# Mutating a minibinder against a NusB/RsmB/TIM44 domain-containing protein

The surface covered by this binder was a patch of helices and flanking loops, where tyrosine, leucine and phenylalanine side chains lay among charged and polar ones. It belonged to a NusB/RsmB/TIM44 domain-containing protein from Massilia, and the sequence shown may be a single domain of that protein.

Target sequence: MMHSRAESDLGRVQSLRLVLYRILFTHEVTDFAGLAQTQASLIRADHDDETLERIAAALAWATNRPNFDYKSLLPYLPHSSARLYDYLCKLARALGVA

Starting minibinder, 93 residues: SMSVEEQLEEILKAIEVVRRLKAESERYTKSVVWVINQILIVLEEIEEILRSGEGDEEKVRLYKGIAKDLLELLVDLDPDFEEVAERLRRKLQ

Modelled complex:
Amino acid sequence: MMHSRAESDLGRVQSLRLVLYRILFTHEVTDFAGLAQTQASLIRADHDDETLERIAAALAWATNRPNFDYKSLLPYLPHSSARLYDYLCKLARALGVA
Amino acid sequence: SMSVEEQLEEILKAIEVVRRLKAESERYTKSVVWVINQILIVLEEIEEILRSGEGDEEKVRLYKGIAKDLLELLVDLDPDFEEVAERLRRKLQ
Repeated sequence: MMHSRAESDLGRVQSLRLVLYRILFTHEVTDFAGLAQTQASLIRADHDDETLERIAAALAWATNRPNFDYKSLLPYLPHSSARLYDYLCKLARALGVA
Repeated sequence: SMSVEEQLEEILKAIEVVRRLKAESERYTKSVVWVINQILIVLEEIEEILRSGEGDEEKVRLYKGIAKDLLELLVDLDPDFEEVAERLRRKLQ
């Protein structure tokens, strides 16, 4: 019944920021397919099941929202919101979310 | 308002605090440990910029912002870090 309140406070925004921080220093990367595969493996290794579930939910949410301003989540990113959307979709597929 | 040397002193204190947290990593979840490690990496980047003598204040400000964002994530993952995160934020001013 009340499981959502008892979970970690890591919401959608923070889950997406956690994911996007991992690619902060990738300004020279032009093909996100390989990056998403590598990052999916690292994300599985670096996070507990509860955090992985929140990341998955945030990615599922994002894959249906190409017009969301993803750059606003972490303005330091060297990528446009459109490129970030593309990356998040590839990451969702690599993690088996979409 | 702070000189480069004063900023460097505060950053070195922050690094020491984070290294102590990292030394106790077996107490924490994987996600907490990962965030602690990222904070340390970013702080060490700030130290390197400050020691370079190039005076790249914009890059220091950027990396301090990244460190503050990571501290927010740390507290979201585990509220028990709130006090130490606040102490670290003050060193990043």

All structures and binding effects described here were computed, not measured.

The binder met the target with helices 2 and 3. On helix 2, K30, S31 and W34 gathered around target H47, while helix 3 ran from target Y76 past Y21 and R17 to L10. Each variant was made from the best design so far, called the incumbent, and compared with it. Mutations always refer to the binder.

1. I66T changed a helix 3 isoleucine that lay against target Y21, L24 and Y76. The binder bearing it was predicted to stick better than the starting design and became the incumbent. Threonine kept only the contact with target Y21. Binder Q38 gained a hydrogen bond to that tyrosine's backbone, and binder D69 lost one to target Y76. A smaller side chain may have let the helices settle differently.

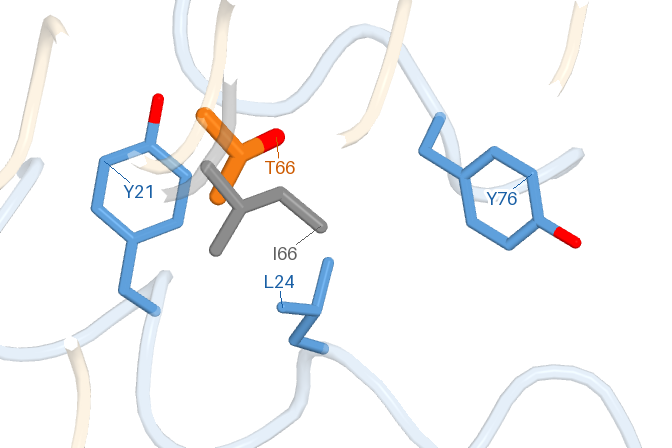
I66T, with the old side chain in gray, the new one in orange, and target Y21, L24 and Y76 in blue. Each close-up shows one of several predicted models, with close polar atoms joined by dashes; the text follows the consensus of the predictions, so the two can differ.

2. L77N replaced a helix 3 leucine that, in the incumbent, only grazed target T51. With it in place, modelled binding was far worse. Asparagine found no lasting partner, and binder Q38 lost its new hydrogen bond, although binder D76 now leaned on target Q14. So faint an original contact hardly explains the drop; asparagine may have unsettled the helix or its packing.

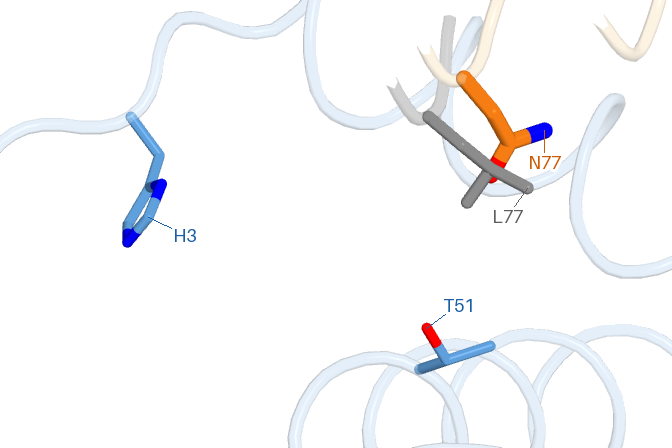
L77N, with target H3 and T51.

3. I41Q/L77M altered the same leucine along with a helix 2 isoleucine resting on target F25. The predicted effect on binding was unfavorable. Glutamine still met target F25, and methionine formed a backbone-to-backbone hydrogen bond with target A6. These contacts did not account for the loss, and neither mutation could be blamed separately.

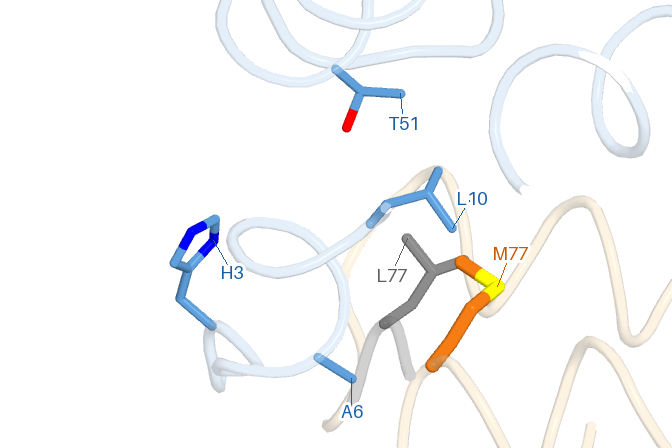
L77M, with target H3, A6, L10 and T51.

4. L62V shortened a helix 3 leucine that touched target Y76. In this variant, the binder's computed hold was weaker. Valine still reached the tyrosine, so the contacts offered no explanation. Its branching next to the backbone, which helices tend to disfavor, may have contributed.

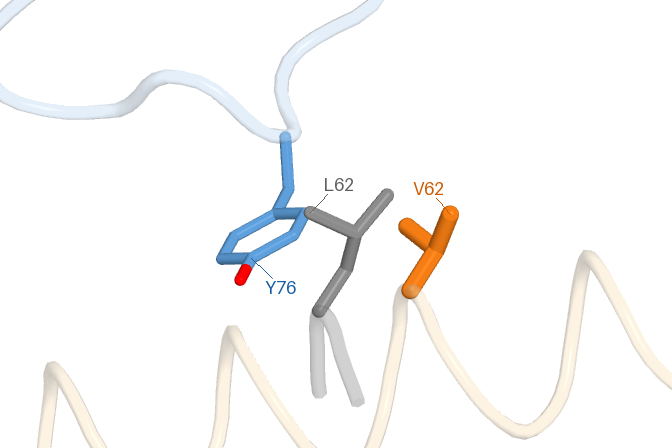
L62V, with target Y76.

5. D76A removed a helix 3 carboxylate that was hydrogen-bonded to target Q14. The variant was predicted to stick about as well as the incumbent and was not kept. Alanine rested against the same glutamine, suggesting that the hydrogen bond was worth little or that packing made up for it.

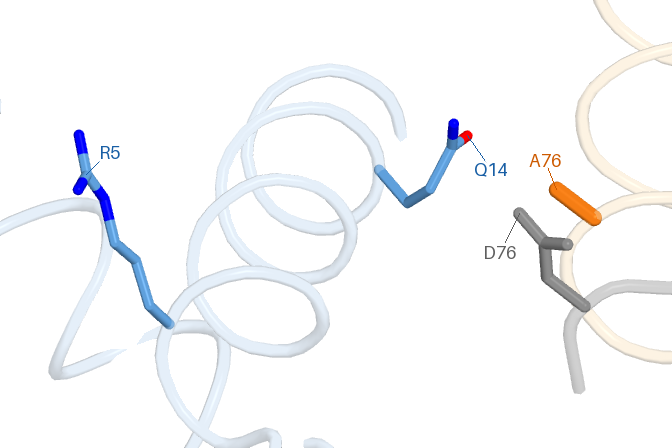
D76A, with target R5 and Q14.

6. L73K put lysine in place of a helix 3 leucine nestled against target Q14 and L18. With this mutation, predicted binding was far worse. The model gave no reliable placement from which to read new contacts. One possible cause was repulsion between the lysine and nearby target R17.

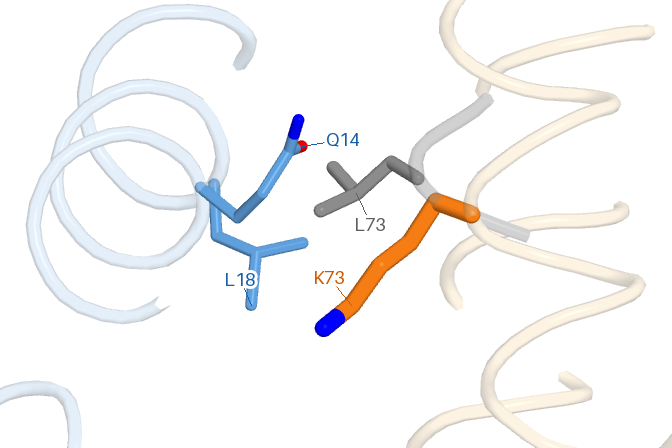
L73K, with target Q14 and L18.

7. L70I swapped a helix 3 leucine lying on target Y21 for its isomer. The computed effect was essentially null, and the incumbent stayed. Isoleucine kept that contact, while binder L73 also reached target Y21 and binder D76 settled against target Q14. The site apparently tolerated a different shape of the same size.

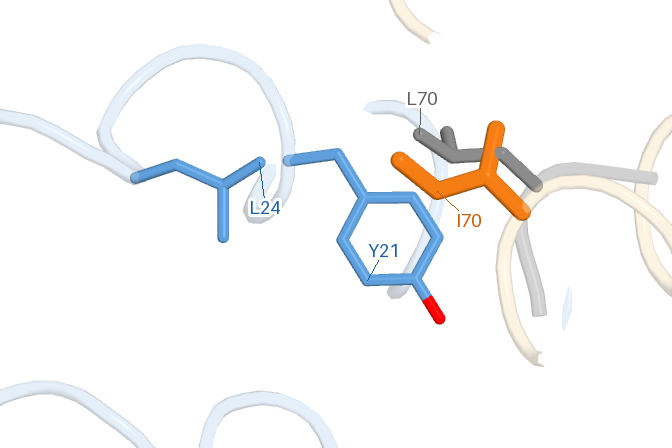
L70I, with target Y21 and L24.

8. S31N enlarged a helix 2 serine that hydrogen-bonded to target H47 and T51 and fitted closely against the latter. The modelled hold became far weaker. Asparagine kept only the bond to target H47. Binder K30 also lost contact with target H47, binder W34 with target D46, and binder Q38 with the backbone of target Y21. The larger side chain probably wedged open a tight part of the interface.

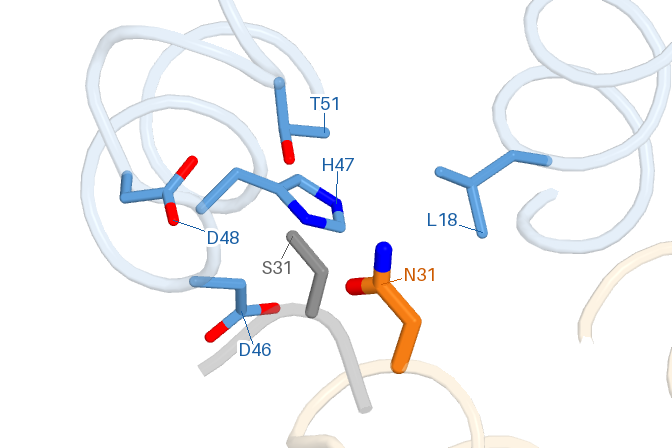
S31N, with target L18, D46, H47, D48 and T51.

9. L73D substituted aspartate for the helix 3 leucine on target Q14 and L18. This binder was predicted to stick better and became the incumbent. Aspartate left target L18 but stayed against Q14, adding a salt bridge to R17 and a hydrogen bond to Y21. Target Y21 now bonded to the backbones of binder D69 and L70, giving up its earlier bonds with binder Q38 and the D69 side chain. Binder S31 also gained a hydrogen bond to target D48. Taken with the lysine result, this suggested that the site preferred a negative charge able to accept hydrogen bonds, even over a hydrophobic group.

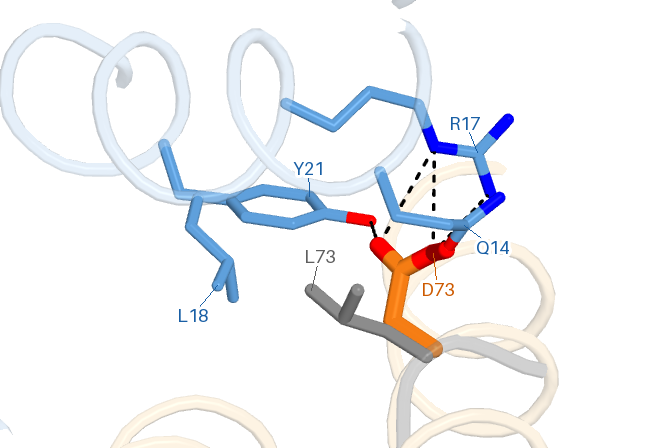
L73D, with target Q14, R17, L18 and Y21.

10. T66V exchanged a hydroxyl for a methyl on the helix 3 threonine touching target Y21. With valine in place, expected binding was about the same, so threonine stayed. Valine made the same contact, which implied that the earlier gain here owed more to reduced size than to polarity.

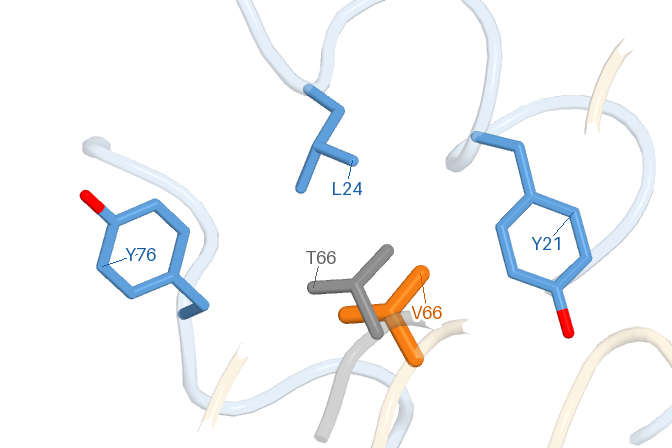
T66V, with target Y21, L24 and Y76.

11. L70V trimmed the helix 3 leucine that met target Y21 through both packing and a backbone hydrogen bond. The computed effect on binding was unfavorable. Both interactions survived, leaving the cause unclear. Since isoleucine had been tolerated in an earlier incumbent, valine may simply have been too small to cover the ring well.

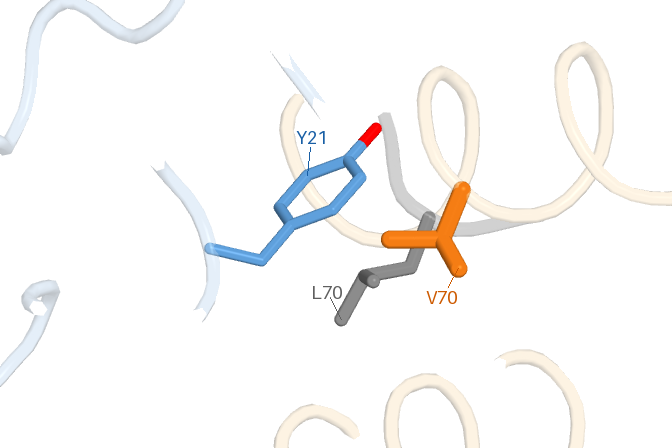
L70V, with target Y21.

12. L62G/D76A changed two helix 3 residues, the leucine lying against target Y76 and the aspartate against target Q14. The predicted hold was stronger, and both mutations passed into the new incumbent. Glycine only brushed target Y76. Alanine made a backbone-to-backbone hydrogen bond with target D9 and, together with binder L77, contacted target L10. The helix may have seated closer to that target loop. D76A alone had been neutral, but that was before L73D, so the gain could not be assigned to either mutation.

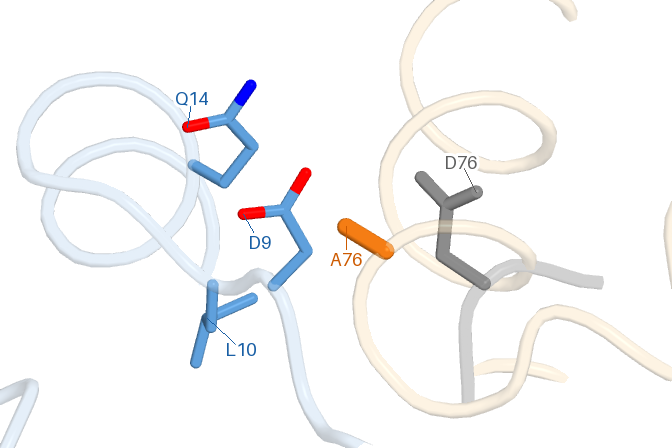
D76A, with target D9, L10 and Q14.

13. F81L replaced a helix 4 phenylalanine that had no persistent contact with the target. The variant was predicted to stick about as well as the incumbent and was not kept. Leucine made no lasting contact either, as might be expected outside the interface.

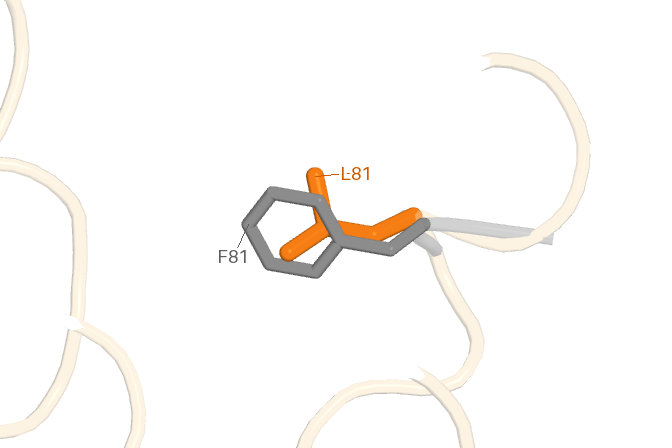
F81L, with no target residue near enough to draw.

14. T29P/E72L changed a loop threonine that skimmed target D48 and a helix 3 glutamate salt-bridged to target R17. With both in place, modelled binding was about the same, and the incumbent stood. Proline likewise skimmed target D48, while leucine had no stable partner. Binder S31 gained a hydrogen bond to the backbone of target D48, binder Q38 met target Y21, and binder T66 replaced Y63 against target L24. The salt bridge may have been dispensable with binder D73 present, or its loss may have been offset.

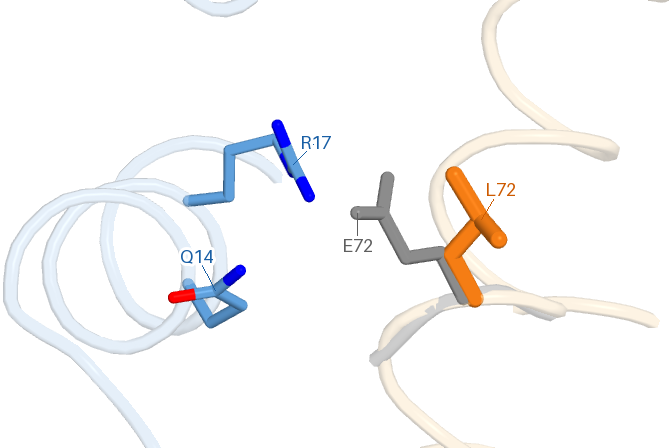
E72L, with target Q14 and R17.

15. W34T/K59F replaced a helix 2 tryptophan set among target L18, Y21, R22, D46 and H47, and a helix 3 lysine that touched target Y76 and bonded to it through the backbone. The predicted effect was unfavorable. Threonine kept target D46 and H47 and hydrogen-bonded to the D46 backbone, but no longer reached the others. Phenylalanine made no lasting contact, and binder S31 lost its packing against target H47. Losing the broad indole ring was a plausible cause, though the two mutations were not separated.

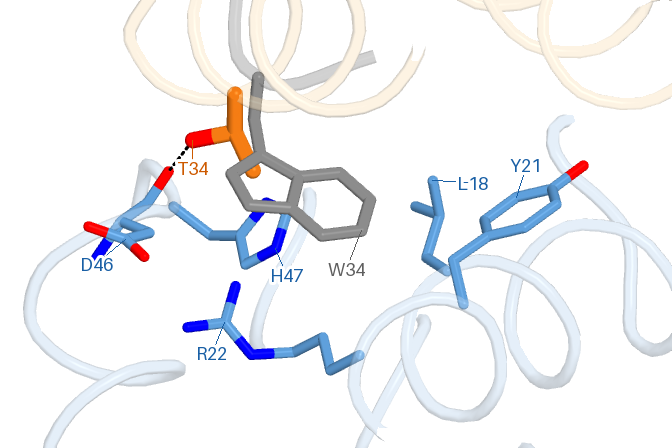
W34T, with target L18, Y21, R22, D46 and H47.

16. D69L replaced a helix 3 aspartate that lay against target R17 and L74, with its backbone bonded to target Y21. The computed hold was essentially unchanged, and aspartate stayed. Leucine kept the backbone bond and the contact with target R17, but not L74. Binder S31 lost packing against target H47, as did binder Y63 against target L24. The charge at this position seemed to matter little.

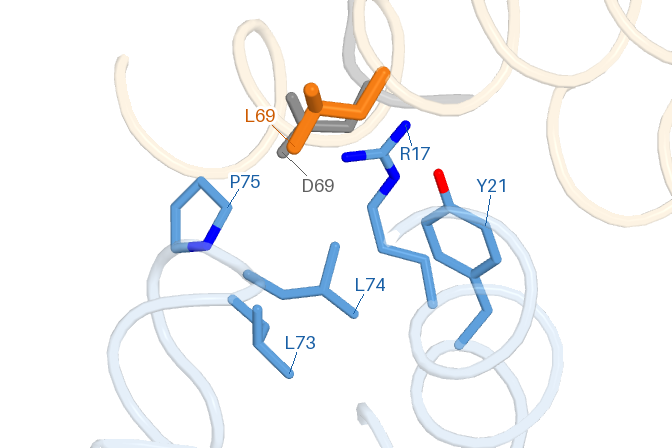
D69L, with target R17, Y21, L73, L74 and P75.

17. V4P put proline in place of a helix 1 valine with no sustained target contact. This binder was expected to stick about as well as the incumbent and was not adopted. Proline also stayed off the interface, and was probably tolerated because it sat near the start of the helix.

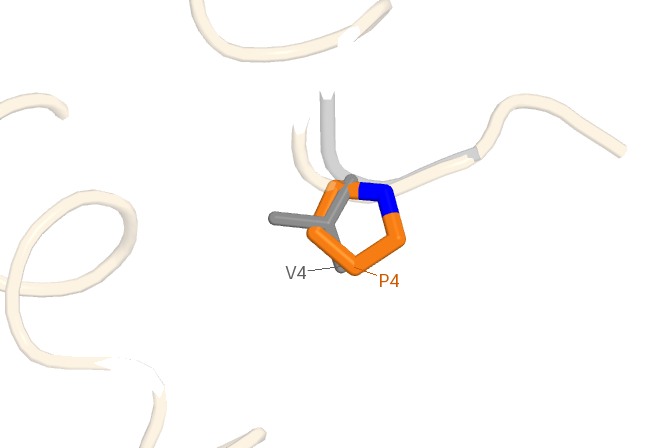
V4P, with no target residue within drawing range.

18. E57Q/D69L neutralized two helix 3 acids: a glutamate without a regular target partner, and the aspartate beside target R17, Y21 and L74. The predicted effect was about null, leaving the incumbent in place. Glutamine remained unengaged, leucine again met target R17 and kept the backbone bond to Y21, and binder Y63 lost contact with target L24. Neither charge appeared necessary.

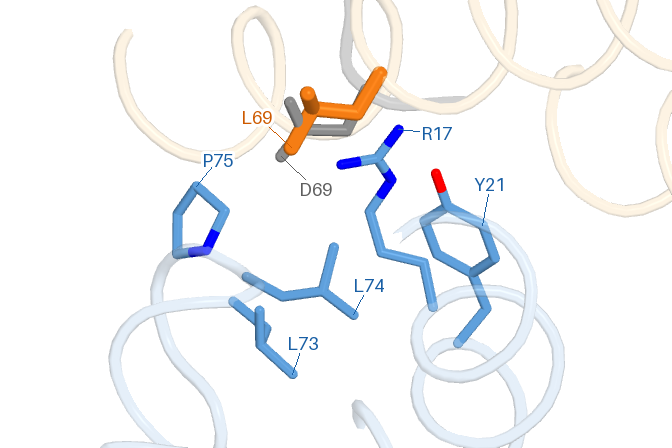
D69L in the E57Q/D69L variant, with target R17, Y21, L73, L74 and P75.

The best design overall was variant 12, which carried L62G/I66T/L73D/D76A. It was predicted to bind far better than the starting design, and its interface was modelled with confidence.

Final sequence: SMSVEEQLEEILKAIEVVRRLKAESERYTKSVVWVINQILIVLEEIEEILRSGEGDEEKVRGYKGTAKDLLEDLVALDPDFEEVAERLRRKLQ

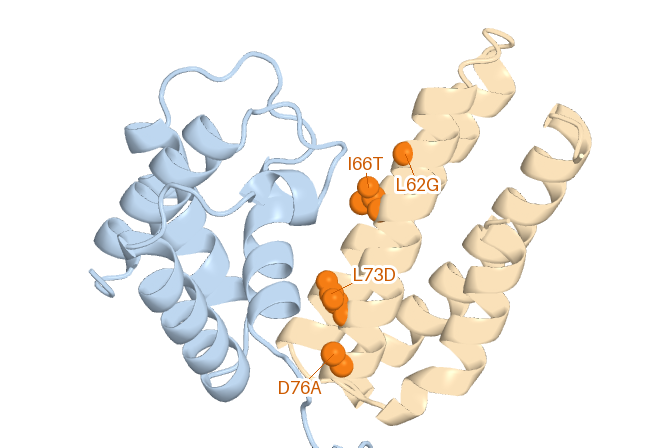
The final complex, with the target in pale blue, the binder in pale orange, and side chains that differ from the start as orange spheres.

On binder helix 2, the predictions favored a small hydrogen-bonding serine at position 31, facing target H47, D48 and T51. They also supported keeping tryptophan at 34 to span target L18, Y21, R22, D46 and H47, although that evidence came from a double mutation. Binder I41, E45 and Y63 covered target F25, and binder K59 and Y63 met target Y76, but none of these was tested alone.

On helix 3, the predictions favored a compact threonine or valine at 66 and a leucine-sized hydrophobic group at 70, both against target Y21, with aspartate at 73 to engage target R17 and Y21. Glycine at 62 and alanine at 76 were favored as a pair, with binder A76 and L77 resting on target L10. The acids at binder positions 69 and 72 appeared replaceable. The computed results argued most strongly against lysine at 73 and asparagine at 31 or 77, and also against valine at 62 or 70.